Recognition of PqqD by a minibinder

The site on bacterial pyrroloquinoline quinone biosynthesis protein PqqD mixes nonpolar side chains with charges and exposed backbone, spread over strands, loops and helices. A binder must cover the oily surface while compensating polar groups for the water they lose.

Target sequence: MEPTDLKDLTFSKKEDFVTREIAGETIIVPIRKQAGDLESIYTLNELGTTIWGMIDGKTKVSKIIEAIHENYNTSRENAARDVVEFLQSLEEARLIQSSK

Starting binder, 75 residues: PPRAVRRAAEEFPPPLQRVLAEALRDEDPGEARRRVEAALDRLEEEEAAVLRRPRPPPGTPGLEIWEYRLPPPPQ

The two are predicted to dock like this:
Amino acid sequence: MEPTDLKDLTFSKKEDFVTREIAGETIIVPIRKQAGDLESIYTLNELGTTIWGMIDGKTKVSKIIEAIHENYNTSRENAARDVVEFLQSLEEARLIQSSK
Amino acid sequence: PPRAVRRAAEEFPPPLQRVLAEALRDEDPGEARRRVEAALDRLEEEEAAVLRRPRPPPGTPGLEIWEYRLPPPPQ
């Protein structure tokens, strides 16, 4: 199996949560039934909400990084690091999953 | 330096916290989902007071995800 460049990955949202956008920010409430687990709610600020809207199963990570770089006065390297860390955090929270 | 994930030291704002904690106690995931959706729809109509956290100052890293733990259900 060929290694996949991270920038070529896409992500899609999982189905086991409810979200709402309020005042440009996002509230995410997981709907999971697992014994012994503590429930958490997640919120995303305005920029996080923008990325959340791009997580659609077809937008590559490289395109997300470009959008952040263009909208922030920051280096492409910093944008890449921040976007990757953000996506990994969402994946660790089981809110998104990688797509083929 | 990235600060993509922050954990809240305190509970989510009390009016939403109680409603969401009660909704999530439903054993049926479909019913829990419906009750959560209804609670959030009401708060969306009443605007963003639910997200009362400090706004970052200018120059703060712009990508944030905050995690708020709900209290365990009453015994």

The binder meets the target with two helices, a short strand and several loops. All structures and outcomes here are computed, and none is confirmed by experiment. Mutated residues always belong to the binder, and the partners they touch to the target.

The first step changes A to I at position 4, L to M at 24 and E to I at 64. A4 has no stable partner, L24 touches target V29, I31, K33 and E39, and E64 makes backbone hydrogen bonds to N45. With these in place, predicted binding stays about level, and the start is retained. M24 trades I31 and K33 for I41, while I64 keeps the backbone bonds, which need no particular side chain.

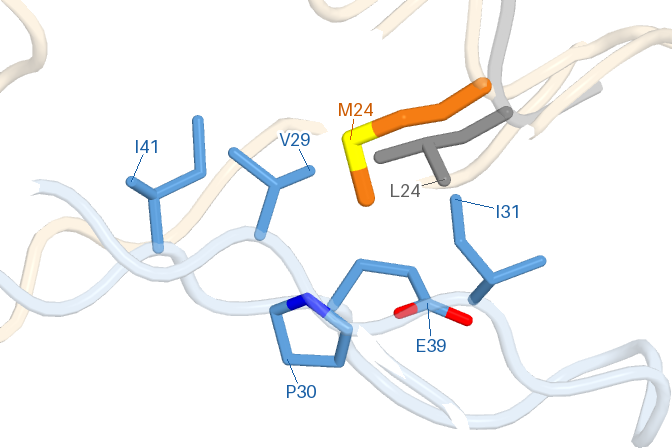
L to M at 24 near target V29, E39 and I41, with the old side chain gray, the new orange and the target blue. In every panel, a dashed line is a polar contact in that particular model; the description keeps to bonds found in a majority of the models.

Step two changes A to R at position 4, still unpartnered, and I to K at 65, which rests on target Y42 and L44. The prediction is a setback. K65 lies against S40 and Y42 and the binder shifts, perhaps because a charge suits L44 poorly.

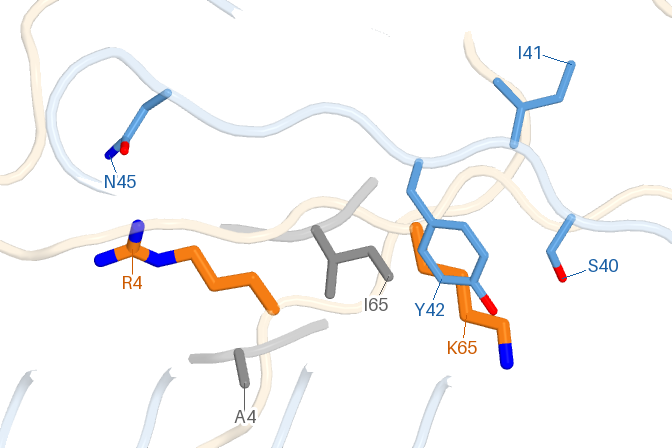
I to K at 65 and A to R at 4, with target S40 and Y42, old binder overlaid on the new pose.

Step three changes L to K at position 20, E to I at 47 and P to R at 54. Only L20 has a steady partner, target I41. All told, the variant is predicted to bind more strongly and is carried forward. K20, in the first helix, touches V29 and hydrogen bonds to the backbone of P30 and S40. I47, in the second, covers I22 and I27. Either the polar anchoring or the nonpolar burial could explain the gain.

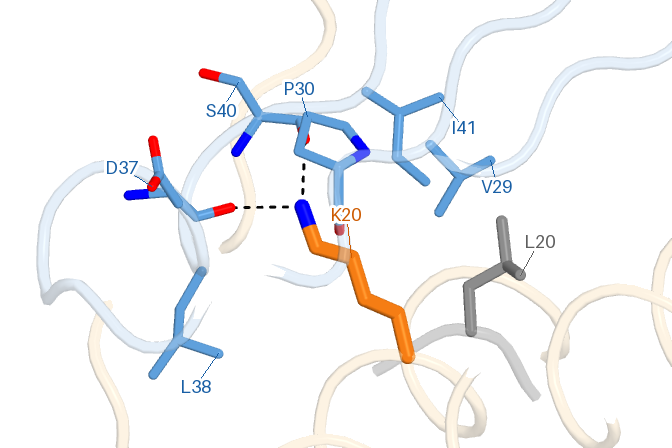
L to K at 20 near target V29, P30 and S40.

Step four changes L to I at position 24, V to I at 36 and E to R at 64. L24 touches target I31, V36 touches V18 and V29, and E64 holds N45. Against the best design so far, this likely loses on predicted binding. Those contacts persist and I24 adds K33 and L38, leaving the loss unexplained.

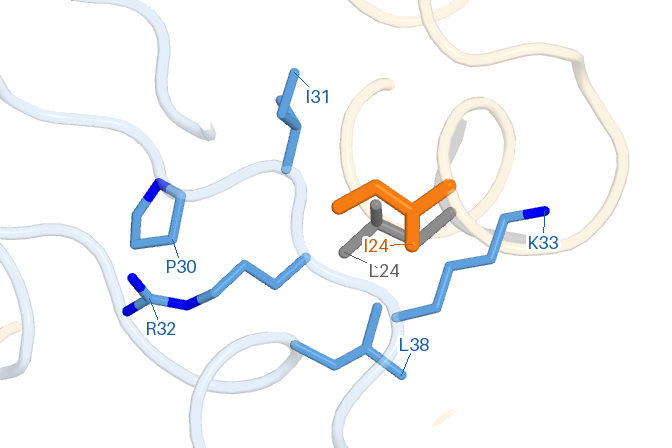
L to I at 24 near target I31, K33 and L38.

Step five changes D to L at position 26, backbone-bonded to target K33, and E to F at 67, which touches Y42 and hydrogen bonds to S40. The variant is expected to bind about as strongly and is set aside. F67 keeps only Y42, so aromatic packing may offset the lost bond.

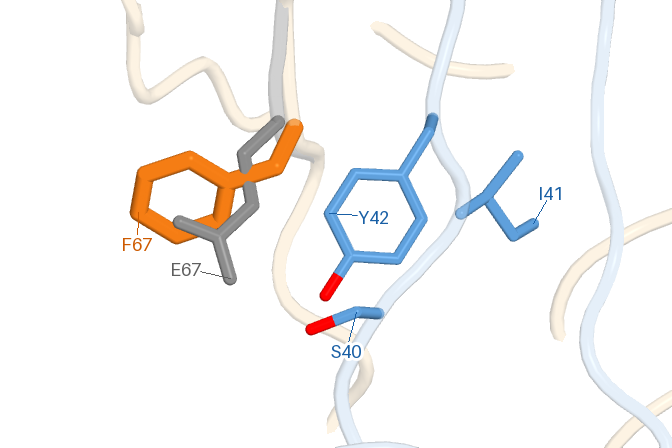
E to F at 67 near target S40 and Y42.

Step six changes Q to W at position 17, which grazes target I41, and A to L at 48, which grazes I22 and A23. With both included, the binder is predicted to outbind the best design so far, and replaces it. W17 spreads across E39, S40 and I41, and L48 reaches I22. The larger side chains probably fill vacant space.

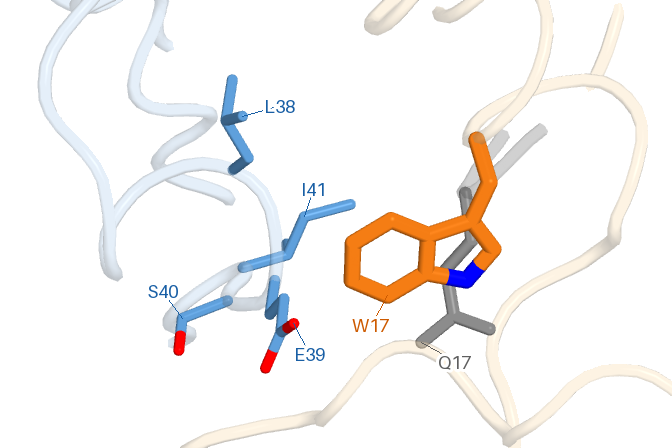
Q to W at 17 near target E39, S40 and I41.

Step seven changes L to K at position 16, against target I41, and L to F at 24, against I31, R32 and L38. With these in place, predicted binding falls sharply. K16 loses its hold and F24 retains only I31, suggesting that the first helix fits less closely.

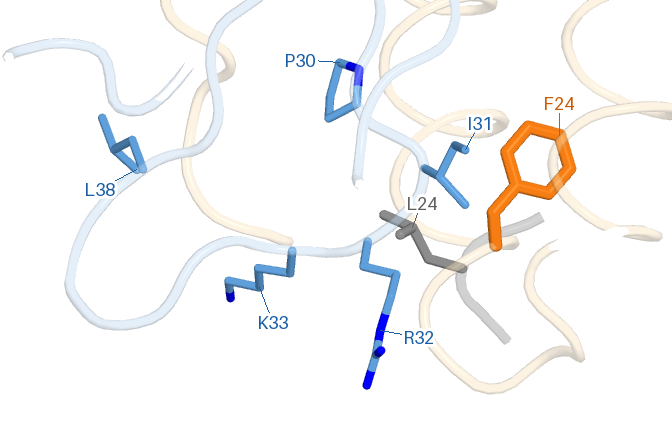
L to F at 24 near target I31, R32 and L38.

Step eight changes L to M at position 24, D to L at 26 and E to Q at 64. L24 touches target I31, R32 and L38, D26 skims K33, and E64 holds N45. The computed result is an improvement, and all three are kept. M24 retains I31 and L38, and both M24 and L26 make backbone hydrogen bonds to R32, which may secure the helix end. Q64 preserves the N45 contacts.

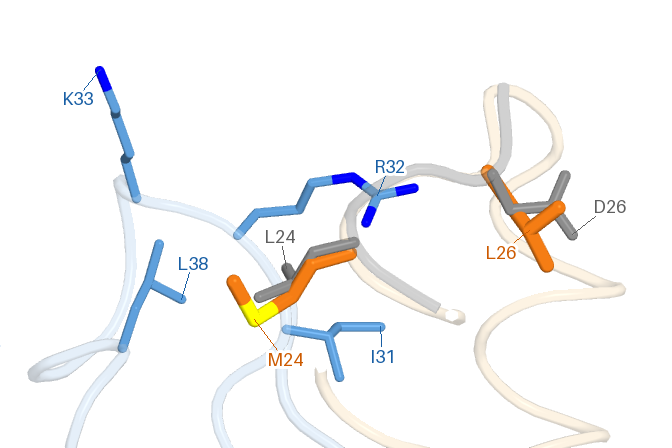
L to M at 24 and D to L at 26 near target I31, R32 and L38.

Step nine changes A to G at position 4, E to V at 44 and I to F at 47. A4 now touches target E85 and S89, E44 forms a salt bridge with R20, and I47 covers I22 and I27. Overall, the variant is predicted to bind far more weakly. F47 keeps its partners, but G4 disengages and V44 cannot pair with R20, both plausible costs.

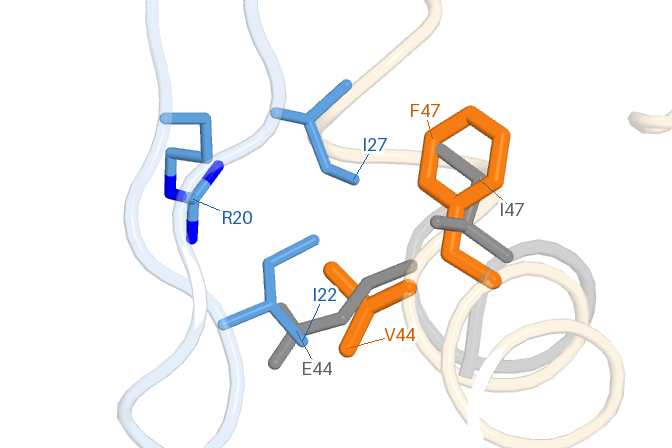
I to F at 47 and E to V at 44 near target R20, I22 and I27.

Step ten changes W to F at position 17, K to L at 20 and G to E at 62. W17 spans target E39 to I41, K20 hydrogen bonds to the backbone of P30 and L38, and G62 bonds to N45. Against the best design so far, this loses heavily on modelled binding. E62 keeps its bond, but F17 and L20 touch only I41. The smaller ring and missing amine probably matter.

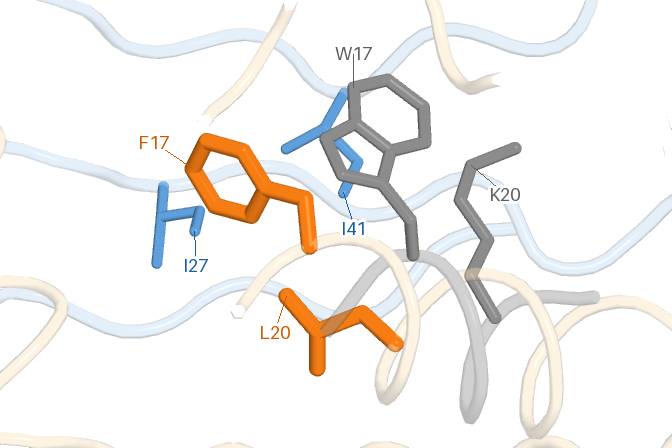
K to L at 20 and W to F at 17 near target I27 and I41, old binder overlaid on the new pose.

Step eleven also changes W to F at position 17 and K to L at 20, adding Y to F at 68, which pairs with the target backbone at I41 and touches T43. The variant is expected to bind much less strongly. F68 keeps both partners, whereas F17 has none and L20 only I41, again implicating the first helix.

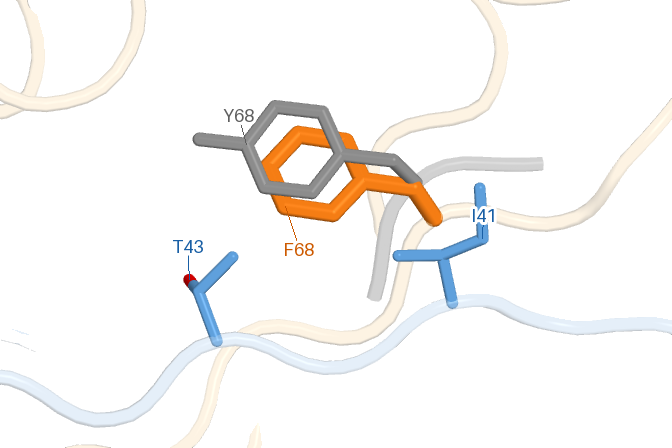
Y to F at 68 near target I41 and T43.

Step twelve changes F to Y at position 12, R to I at 33 and I to R at 65. F12 touches target I27, I41 and T43, R33 bonds to the F17 backbone, and I65 now sits among L44, F86 and L90. With these included, the binder is predicted to fall far short of the best design so far. Y12 hardly makes contact, I33 loses the hydrogen bond, and R65 turns to S40 and Y42 as the binder moves, much as lysine does there. All three could contribute.

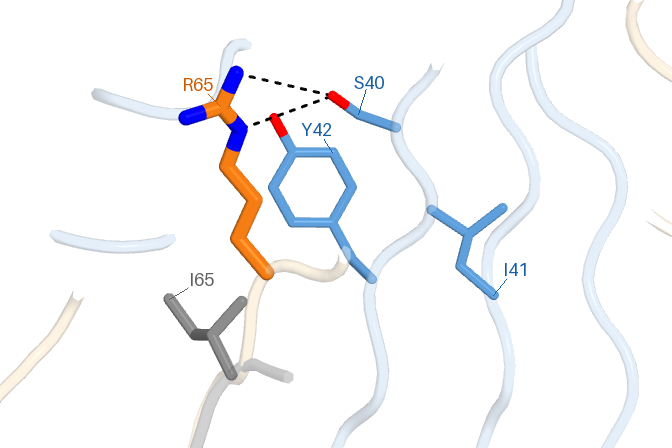
I to R at 65 near target S40 and Y42, old binder overlaid on the new pose.

Step thirteen changes W to F at position 17, across target E39 to I41, and Q to E at 64, on N45. With these in place, predicted binding falls. E64 keeps its contacts while F17 gives up E39 and S40, so reduced coverage is a likely cause, though the added charge may contribute.

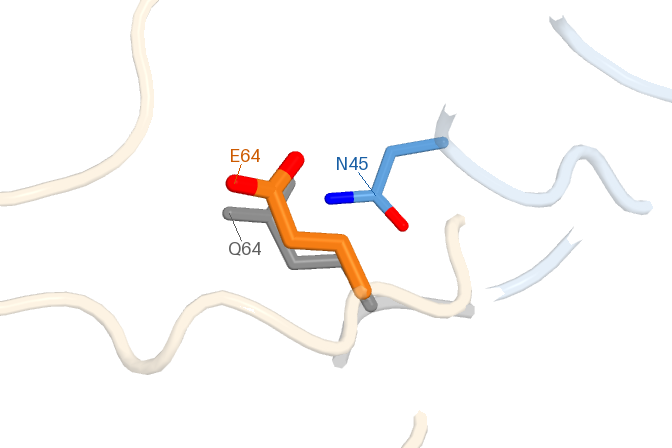
Q to E at 64 beside target N45.

Step fourteen changes L to I at position 63, in a pocket of target L47, I51, D82, V83 and F86, and Q to R at 64, on N45. The prediction is a setback. Both positions keep their partners, so the contacts offer no explanation.

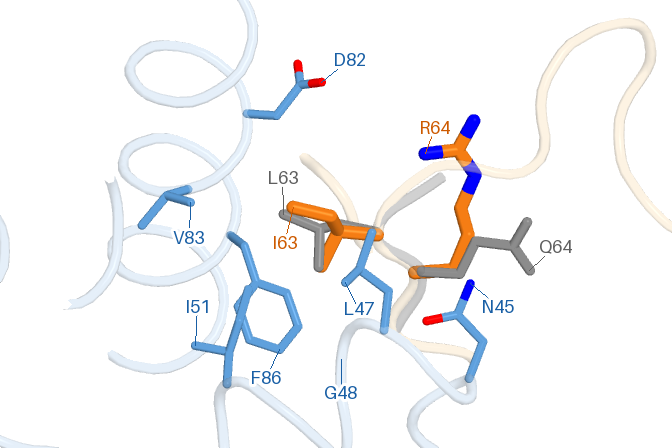
L to I at 63 and Q to R at 64 near target N45, L47 and F86.

Step fifteen changes L to K at position 48, on target I22, and I to V at 65, among L44, F86 and L90. All told, modelled binding is weaker. K48 still touches I22, but V65 meets only Y42 and the binder repositions. Valine may be too short for the nonpolar cluster.

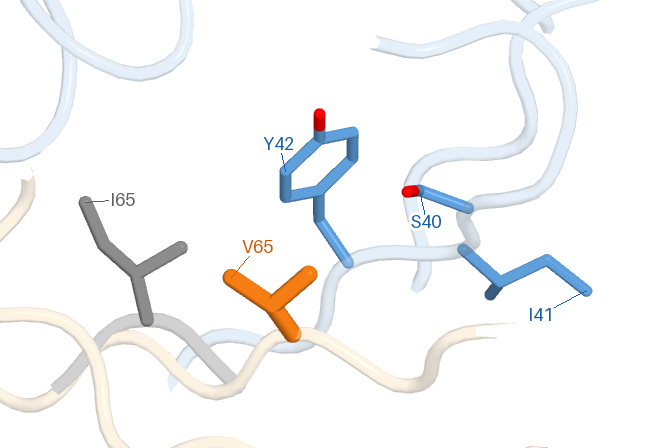
I to V at 65 near target Y42, old binder overlaid on the new pose.

Step sixteen changes K to A at position 20, Q to E at 64 and Y to F at 68. K20 bonds to target P30 and L38, Q64 to N45, and Y68 to I41. Against the best design so far, this likely loses on predicted binding. E64 and F68 preserve their backbone bonds, but A20 only brushes V29 and P30, which points to the missing lysine.

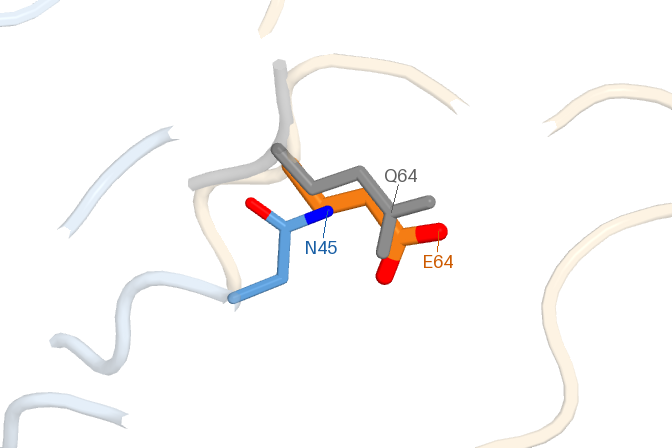
Q to E at 64 beside target N45.

Step seventeen changes Q to R at position 64, on target N45, and I to L at 65, among L44, F86 and L90. The variant is expected to bind far less strongly. R64 loses a hydrogen bond to N45, and L65 exchanges F86 for Y42 and S89. Shape may matter here as well as hydrophobicity, although the arginine could share the cost.

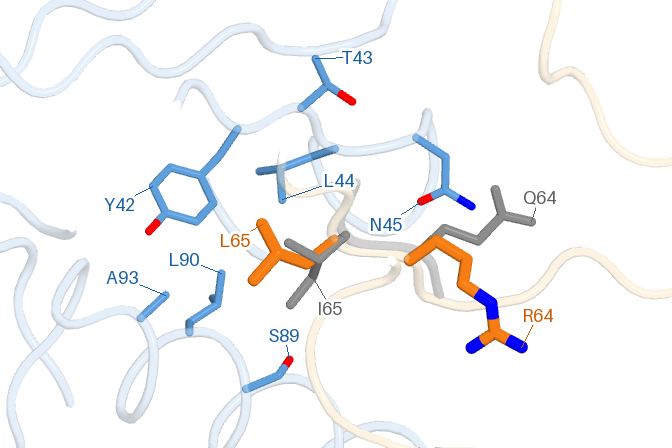
I to L at 65 and Q to R at 64 near target Y42, L44, N45 and L90.

Step eighteen changes A to D at position 32, L to H at 63 and Q to T at 64. A32 skims target I31 and R32, L63 fills the pocket by L47 and F86, and Q64 holds N45. With these included, the binder is predicted to trail the best design so far by a wide margin. D32 has no stable partner, T64 loses a bond to N45, and H63 leaves the pocket, which probably disfavors a polar ring.

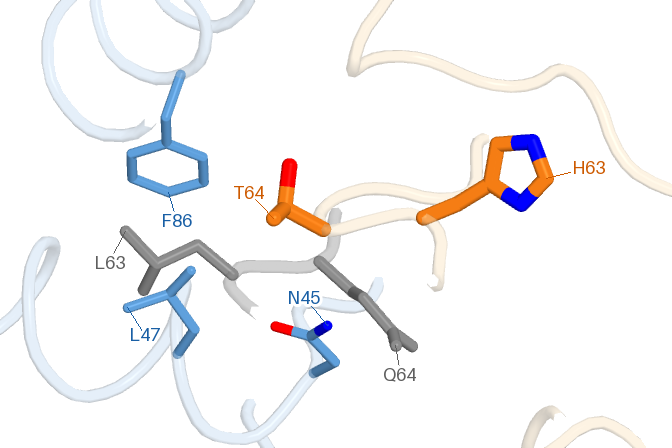
L to H at 63 and Q to T at 64 near target N45, L47 and F86, old binder overlaid on the new pose.

Step nineteen changes V to I at position 36, on target V18 and V29, and W to Y at 66, backbone-paired with T43. With these in place, predicted binding falls. Both keep their partners, and although binder K20 slips off target I41, the cause is unclear.

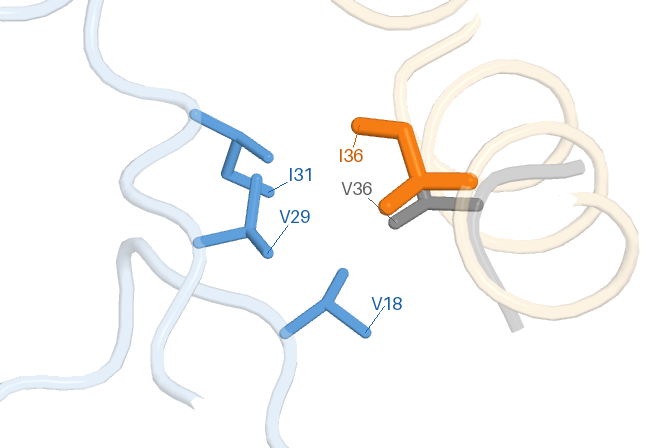
V to I at 36 near target V18, V29 and I31.

The best design overall combines steps three, six and eight, and is predicted to bind far better than the start.

Final sequence: PPRAVRRAAEEFPPPLWRVKAEAMRLEDPGEARRRVEAALDRLEEEILAVLRRRRPPPGTPGLQIWEYRLPPPPQ

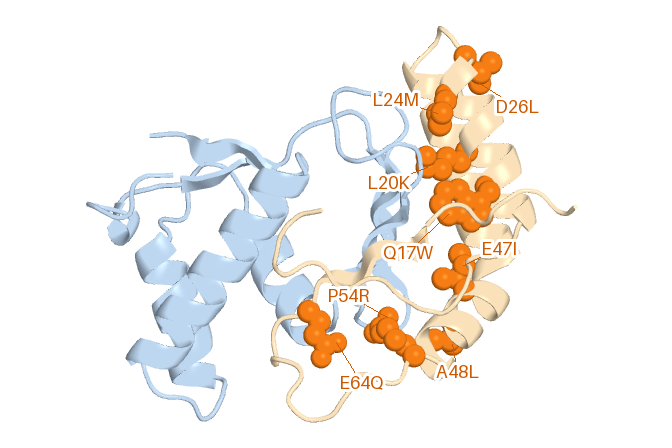
The final complex, with the target pale blue, the binder pale orange and side chains that differ from the start as orange spheres.

Because the mutations come in groups, preferences at single positions remain inferences. The predictions favor a binder whose backbone at 64, 66, 68 and 70 pairs with target N45, T43, I41 and E39, with leucine at 63 and isoleucine at 65 seated around target F86. In the first helix they favor leucine at 16 and a broad tryptophan at 17 over target I41, lysine at 20 to bond with exposed backbone, and flexible methionine at 24. In the second they favor aliphatic side chains at 47 and 48 over target I22, and acids at 41 and 44 facing target R20.

The modelled results argue against charged or differently shaped side chains at binder positions 63 and 65, a charge at 16, a smaller ring at 17, and loss of the amine at 20 or the acid at 44. Isoleucine at 36 and arginine at 64 also appear only in variants predicted to bind more weakly, so valine and glutamine are the favored choices there.